# Mutations at the interface between a nanobody and FlbD

The chosen site on the bacterial flagellar protein FlbD posed a problem of mixed chemistry. Helices rich in leucine and isoleucine lay beside a strand, with acidic and basic side chains among them. A binder had to cover the nonpolar surface while accommodating those charges and the strand's polar backbone.

Target sequence: MIRLTRLNGKEYVLNALLIESLEATPDTMITLINGKKFVIRESIPEVIHTLKEFYRDINAIKASIIQHTEIEKGGMENG

Starting nanobody (VHH, 125 residues): QVQLVETGGGLVQTGGSLRLSCKASGRTLFIIFMGWFRQAPGKERDFVAKIQVILGIPTYADSVKGRFTISRDNASNMVYLLMNNLKPEDTAVYYCAALDIFNLFYRPGGGFAYWGQGTQVTVSS

Co-folded model of the target and the binder:
């Protein structure tokens, strides 16, 4: 989940995985995979930075889960 | 960056099936979509299908709905296109494509930044 600011100043919480595209017109417009569009106050560089951190966090969690599963599949291993 | 390699193309008779595979390598952790495009001789490259790589949500061109299925394997960075009930008009070079978060700004409506070399699919009568 990421936190964004609509033009009216209200916070909007979005599942970043649903984002399909970003466009500056002149404010940032987000298009979701279902075709919905909305405009936010954050600039495109700010959104990309937030997405980068979000995807880093997801990938760290995914890597930890994969390691744990592989250890369990191998049974009890020493080392 | 990202490298994409397609396999599975070939010659098949009308009504037949093929499965295309695409392996992504390189900096794949930020890829958000993978998909397939095709280009027949003398025509523009056309969208076929895409999949959101984490959610697994597919999108298809109307011309292939009900016949083609896109799927993914998270562990191997593989995306597949299962093509059933093939027709001569499906004959084309099929390209794997990928979009990462750094290219969401690339153009309105989304645009794919990385492309494979293509694999030929030929559907004979």
């Amino acid at each position: 989940m990421i936190r964004l600011t609509r033009l009216n100043g209200k916070e909007y919480v979005l599942n970043a995985l649903l984002i399909e595209s970003l466009e500056a017109t002149p404010d940032t417009m987000i298009t979701l995979i279902n075709g919905k569009k909305f405009v936010i106050r954050e600039s495109i560089p700010e959104v990309i930075h937030t997405l980068k951190e979000f995807y880093r966090d997801i990938n760290a969690i995914k890597a930890s889960i994969i390691q744990h599963t592989e250890i369990e599949k191998g049974g009890m291993e020493n080392g | 960056q990202v490298q994409l390699v397609e396999t599975g193309g070939g010659l098949v008779q009308t009504g037949g099936s093929l499965r295309l595979s695409c392996k992504a390598s390189g900096r794949t952790l930020f890829i958000i979509f993978m998909g397939w495009f095709r280009q027949a001789p003398g025509k523009e490259r056309d969208f076929v299908a895409k999949i959101q790589v984490i959610l697994g949500i597919p999108t298809y061109a109307d011309s292939v709905k009900g016949r083609f299925t896109i799927s993914r394997d998270n562990a191997s960075n593989m995306v597949y296109l299962l093509m059933n009930n093939l027709k001569p008009e499906d004959t084309a070079v099929y390209y794997c494509a990928a979009l990462d978060i750094f290219n969401l700004f690339y153009r309105p409506g989304g645009g794919f930044a990385y492309w494979g070399q293509g694999t030929q699919v030929t559907v004979s009568s």

The structures and binding effects described here, however reasonable they appear, were computed and not measured. Numbering is sequential along each chain and follows no antibody scheme. All mutations were in the nanobody, and FlbD residues are identified as the target's. Each variant was built on and compared with the incumbent, the best design up to that point.

## I101S, L104Y and G109L

The CDR3 mutations I101S, L104Y and G109L were together predicted to be severely damaging, and no reliable binding mode emerged. Ile101 had rested against target Leu51, Lys52 and Tyr55, while Leu104 had met target Leu22 through both its side chain and a backbone hydrogen bond. Gly109 had made no consistent contact. Serine may have covered too little surface, or tyrosine may have crowded the backbone pairing. The starting design remained the incumbent.

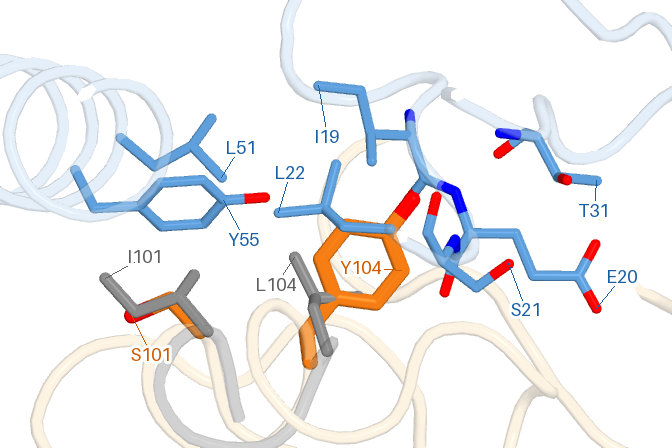
L104Y and I101S overlaid on the earlier pose near target Leu22, Leu51 and Tyr55, with old side chains in gray, new ones in orange and target residues in blue. Throughout, dashed lines are the polar contacts of just the one model drawn; only those that persist from model to model count as bonds in the text.

## F30Y, I54K and Y106L

Combining F30Y, I54K and Y106L was predicted to be advantageous, and this variant became the incumbent. In CDR2, Ile54 had touched only target Leu17, whereas Lys54 also reached Tyr55 and Ile58. Lysine's long hydrocarbon stem can lie along nonpolar surface while its charge stays solvated. In CDR1, Tyr30 kept target Lys52 and Tyr55 but lost Arg56, and the backbone hydrogen bond from Leu29 to target Asn59 disappeared. Position 106 made no steady contact either way. No single mutation could be credited.

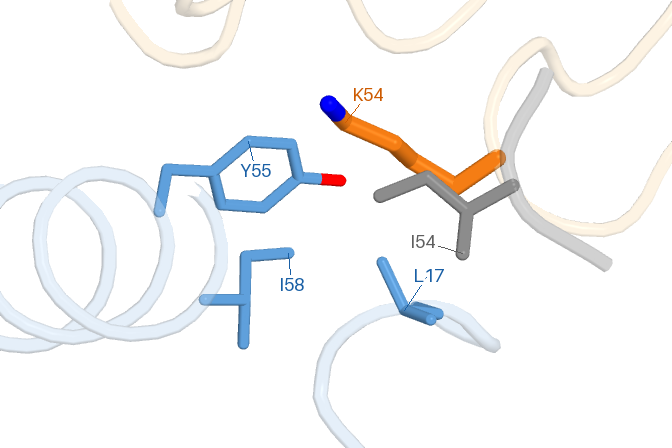
I54K beside target Leu17, Tyr55 and Ile58.

## Y30K

On its own, Y30K was predicted to be severely damaging, leaving no dependable model of the complex. The Tyr30 ring had lain against target Lys52 and Tyr55. Lysine removed that flat surface and placed a positive charge near target Lys52 and Arg56, and both effects probably contributed. Tyr30 was retained.

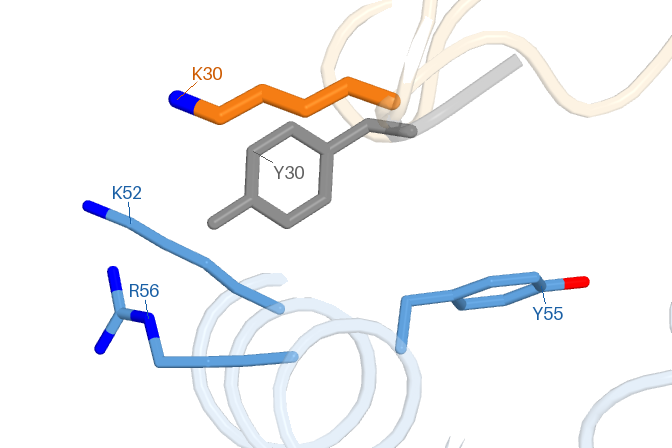
Y30K with target Lys52, Tyr55 and Arg56.

## L29S, L55D and F102L

The variant carrying L29S, L55D and F102L was also predicted to be severely damaging and was discarded. Its position on FlbD was uncertain. In the incumbent, Leu29 had contacted target Asn59, Leu55 target Leu17, and Phe102 target Ile48 and Lys52. Each mutation reduced nonpolar surface in a different loop. Aspartate against a leucine seemed especially costly, since a carboxylate loses hydration there without gaining a partner.

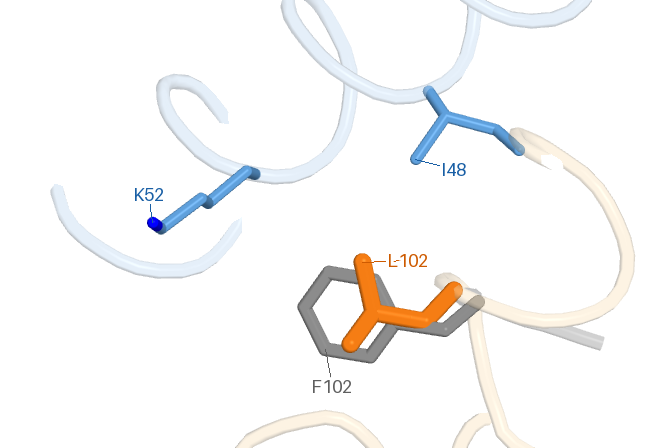
F102L superposed on the earlier pose, with target Ile48 and Lys52.

## F102I and F105G

Pairing F102I with F105G was predicted to be severely damaging, so both phenylalanines stayed. No convincing complex was obtained. Phe102 had covered target Ile48 and Lys52, and Phe105 had spanned target Leu22, Ile44 and Ile48. Removing both rings probably uncovered this hydrophobic patch, and glycine may also have loosened CDR3.

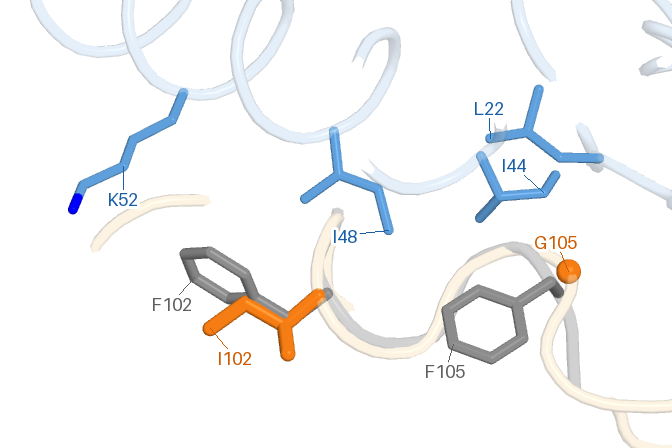
F105G and F102I placed on the earlier pose, with target Leu22, Ile44, Ile48 and Lys52.

## F33H and K50R

F33H with K50R was predicted to be damaging and was not adopted. Arg50 preserved the salt bridge that Lys50, in CDR2, had formed with target Glu20. In CDR1, however, His33 lost the contacts that Phe33 had made with target Glu20 and Ile33. The smaller, more polar ring was therefore the likelier cause, and recovery of the Leu29 backbone bond to target Asn59 did not compensate.

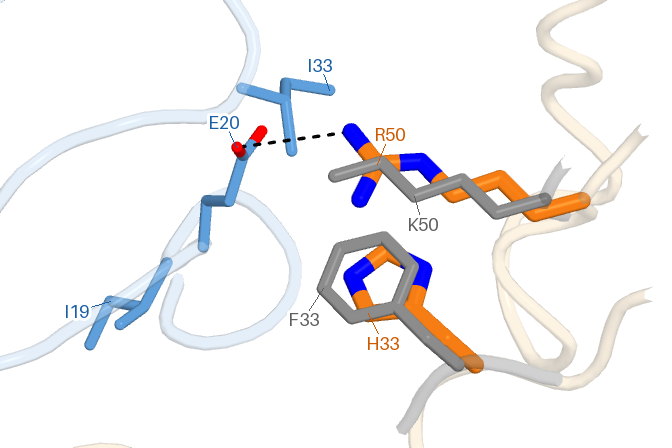
F33H and K50R near target Ile19, Glu20 and Ile33.

## Y30G and K54I

Introducing Y30G and K54I was predicted to be damaging, and the incumbent stood. Gly30 had no side chain to set against target Lys52 and Tyr55, while Ile54 kept target Leu17 and Tyr55 but lost Ile58. Leu29 also parted from target Asn59, and Phe102 from target Ile48. Shortening the two side chains appeared to weaken packing beyond the mutated positions.

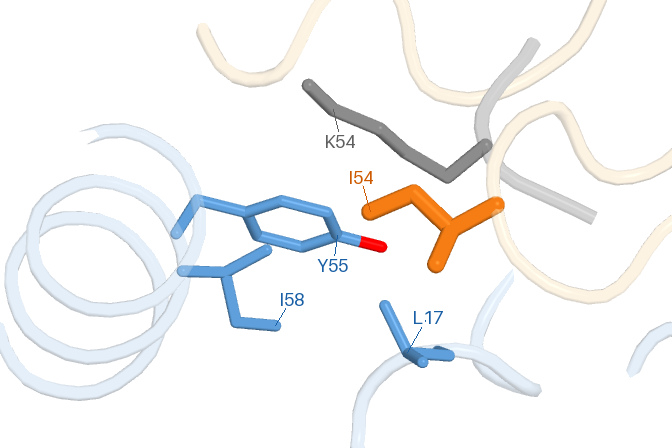
K54I with target Leu17, Tyr55 and Ile58.

## I31L and I32V

The adjacent CDR1 mutations I31L and I32V were predicted to be advantageous and were carried into a new incumbent. Position 31 only grazed target Tyr55, as either isoleucine or leucine. Ile32 had sat firmly against that tyrosine, whereas Val32 merely brushed it and target Ile19. These contacts did not explain the gain, although the loop may have settled more comfortably.

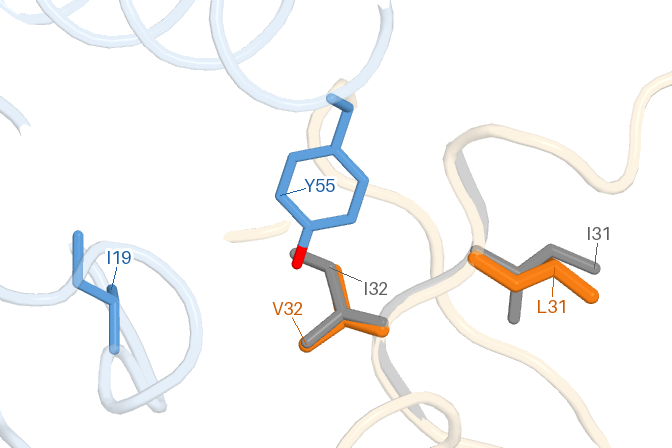
I32V and I31L near target Ile19 and Tyr55.

## R27L

R27L was predicted to be tolerated, with no clear change, and was not kept. Neither arginine nor leucine at this CDR1 position engaged FlbD consistently, though Val32 made firmer contact with target Tyr55. The charge at position 27 appeared to matter little.

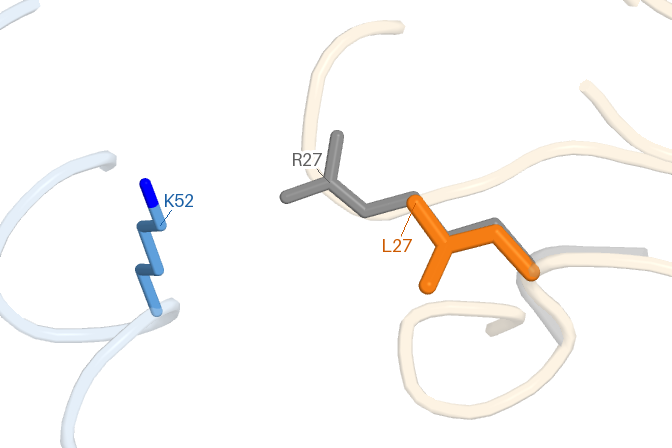
R27L with target Lys52.

## L55W and L104F

The aromatic replacements L55W and L104F were predicted to be severely damaging. The variant could not be placed reliably and was dropped. Leu55 had met target Leu17, and Leu104 had been both packed against and backbone-bonded to target Leu22. Either ring may have been too bulky. As with tyrosine earlier, a ring at position 104 could have disturbed the close approach needed for backbone hydrogen bonding.

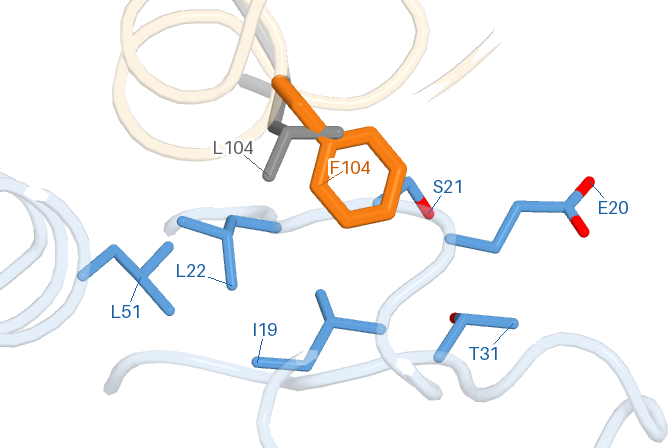
L104F overlaid on the earlier pose, with target Ile19 to Leu22, Thr31 and Leu51.

## L29T and F102Y

Together, L29T and F102Y were predicted to be tolerated, without displacing the incumbent. Thr29 kept target Asn59 but lost Arg56, and Tyr102 kept target Ile48 but lost Lys52. Phe105 also left target Ile48. In exchange, Gln52 hydrogen-bonded to target Tyr55, Val32 settled against the same residue, and Leu106 reached target Ser21. The gains and losses apparently balanced.

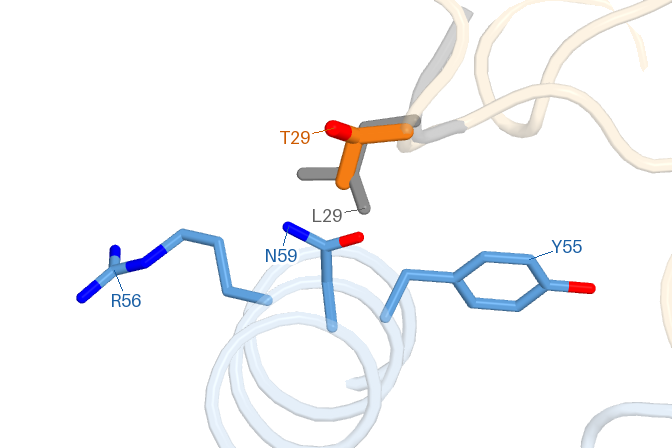
L29T beside target Tyr55, Arg56 and Asn59.

## R27W and K54V

R27W plus K54V was predicted to be damaging and was set aside. Trp27, like Arg27, made no lasting contact. Val54 retained target Leu17 but lost Tyr55 and Ile58, suggesting that it was too short. Framework Arg72 also came near target Lys62, a potentially repulsive pairing. Leu29 regained its backbone bond to target Asn59 and Val32 closed on target Tyr55, but these gains did not suffice.

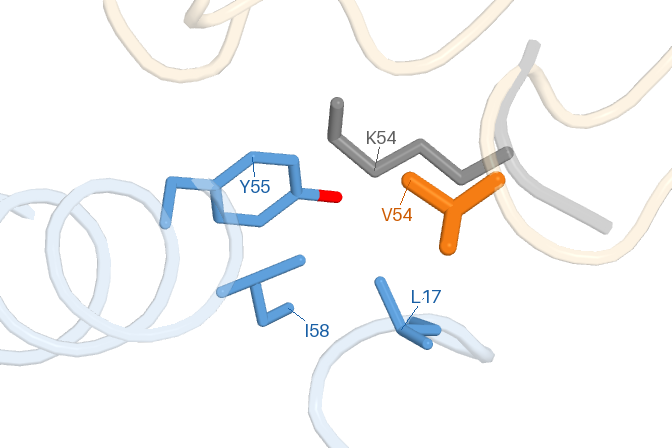
K54V with target Leu17, Tyr55 and Ile58.

## F33Y and I101F

The combination of F33Y and I101F was predicted to be severely damaging and gave no trustworthy binding geometry. Phe33 had adjoined target Glu20 and Ile33, and Ile101 had fitted against target Leu51, Lys52 and Tyr55. Both replacements were larger, so crowding at either site was plausible. The incumbent was unchanged.

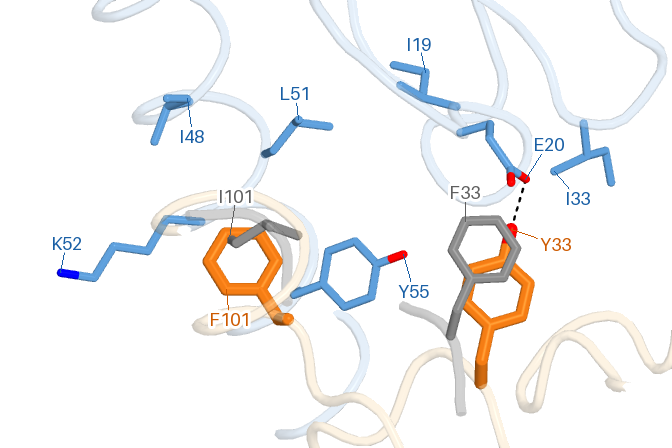
I101F and F33Y among target residues including Glu20, Ile33, Leu51, Lys52 and Tyr55.

## I101W

I101W alone was predicted to be severely damaging, and isoleucine was kept. Trp101 still touched target Lys52 and Tyr55 but lost Leu51, and the nanobody shifted on FlbD. Tyr30 lost target Lys52, and Phe102 lost both target Ile48 and Lys52, although Val32 drew closer to target Tyr55. The indole probably did not fit the space occupied by isoleucine and pushed its neighbors off the helix.

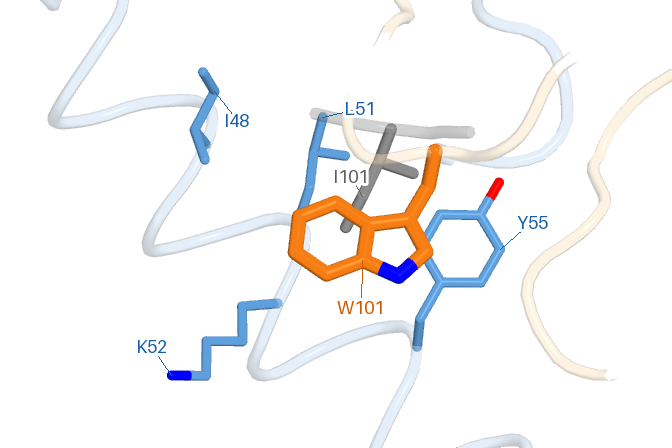
I101W with target Ile48, Leu51, Lys52 and Tyr55.

## P108N

The CDR3 mutation P108N was predicted to be tolerated, with no net advantage, so proline remained. Neither residue touched FlbD steadily. Nearby, Phe105 exchanged target Leu22 and Ile48 for Glu23, and Leu106 met target Ser21. Removing proline's backbone constraint may have let the loop rearrange at little cost.

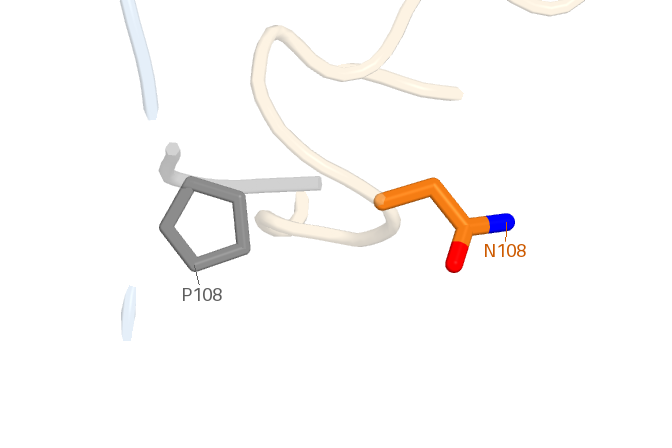
P108N with the old binder laid onto the new pose and no target residue near enough to draw.

## Y30L, K50N and F105I

Y30L, K50N and F105I were jointly predicted to be severely damaging and were rejected. No well-defined arrangement of the complex remained. The mutations removed the ring against target Lys52 and Tyr55, the charge paired with target Glu20, and the ring over target Leu22, Ile44 and Ile48, respectively. Neutral asparagine could not replace a salt bridge, but its share of the damage was not separable.

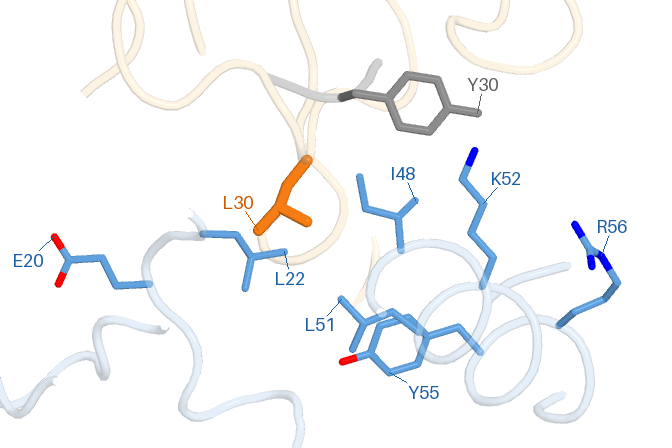
Y30L with target residues including Lys52, Tyr55 and Arg56.

## F105H

The single mutation F105H was predicted to be advantageous and produced a new incumbent. His105 kept the contacts of Phe105 with target Leu22 and Ile44 but gave up Ile48, which Phe102 still covered. Contacts alone did not account for the improvement. A smaller, more polar ring may have suited this position while preserving the flat face that glycine and isoleucine lacked.

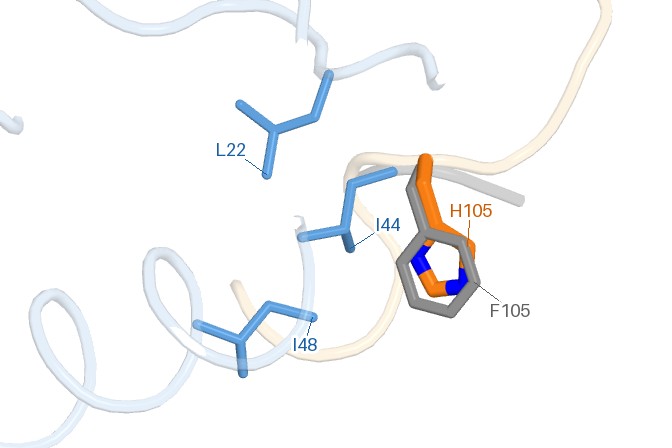
F105H beside target Leu22, Ile44 and Ile48.

## L29M, L55M and G109R

The set L29M, L55M and G109R was predicted to be tolerated and left the incumbent in place. Met29 added target Arg56 to its contact with Asn59, and Met55 added target Leu18 to Leu17. Arg109, like glycine, found no regular partner. Flexible methionine appeared to substitute adequately for leucine, but the wider contact brought no predicted gain in binding.

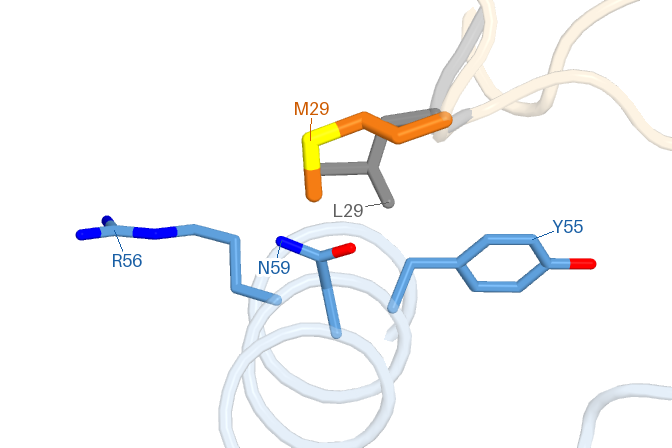
L29M with target Tyr55, Arg56 and Asn59.

## L31I, K54I and H105F

Restoring three starting residues through L31I, K54I and H105F was predicted to be severely damaging, and the incumbent was retained. Ile31 still skimmed target Tyr55, Ile54 matched the contacts of lysine with target Leu17, Tyr55 and Ile58, and Phe105 regained target Ile48. Tyr30 lost a contact it had made with target Arg56. Such small differences did not explain so large a decline, although its direction agreed with the earlier gains involving these positions.

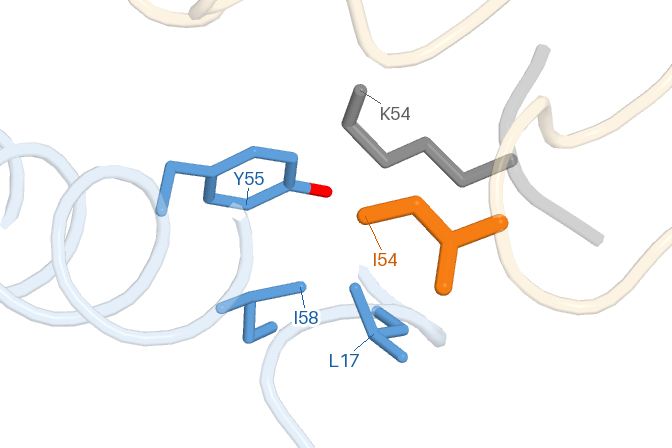
K54I alongside target Leu17, Tyr55 and Ile58.

## The final design and the preferences of FlbD

The best design overall was the incumbent established by F105H, carrying F30Y, I31L, I32V, I54K, F105H and Y106L. Its predicted binding was far better than that of the starting nanobody, although the modeled interface was only moderately certain.

Final sequence: QVQLVETGGGLVQTGGSLRLSCKASGRTLYLVFMGWFRQAPGKERDFVAKIQVKLGIPTYADSVKGRFTISRDNASNMVYLLMNNLKPEDTAVYYCAALDIFNLHLRPGGGFAYWGQGTQVTVSS

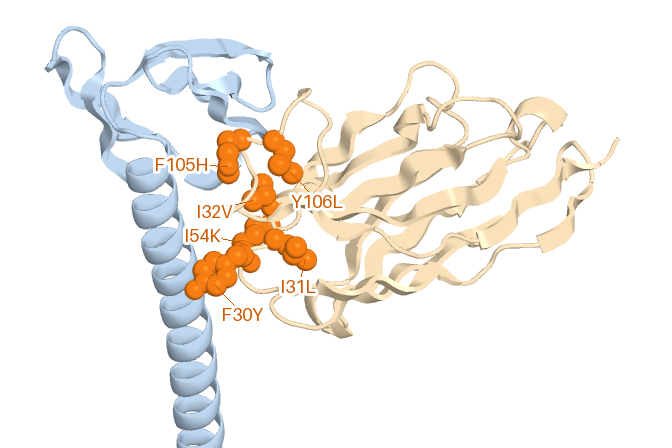
The final complex, with FlbD in pale blue, the nanobody in pale orange and side chains that differ from the start as orange spheres.

Along the target helix bearing Ile48, Leu51, Lys52 and Tyr55, the predictions favored a compact hydrophobic residue, Ile101, flanked by aromatic rings at positions 30 and 102. Beside the target strand, they favored Leu104, with its backbone bond to target Leu22, and histidine over phenylalanine at position 105. Phe33 and a positive charge at position 50 suited target Glu20, with Phe33 and Ile57 covering target Ile33. Around target Leu17, the preferred arrangement combined a backbone-directed hydrogen bond from Gln52, a long lysine at position 54, and leucine or methionine at position 55. Leu31 and Val32 were favored as a pair, while positions 27, 29, 108 and 109 allowed some variation.

The clearest predicted liabilities, each tested alone, were lysine at position 30 and tryptophan at position 101. On evidence from combined mutations only, the predictions also argued against rings at position 104, aspartate or tryptophan at 55, short branched residues at 54, replacement of Phe33, loss of the charge at 50, and removal of the rings at 102 and 105.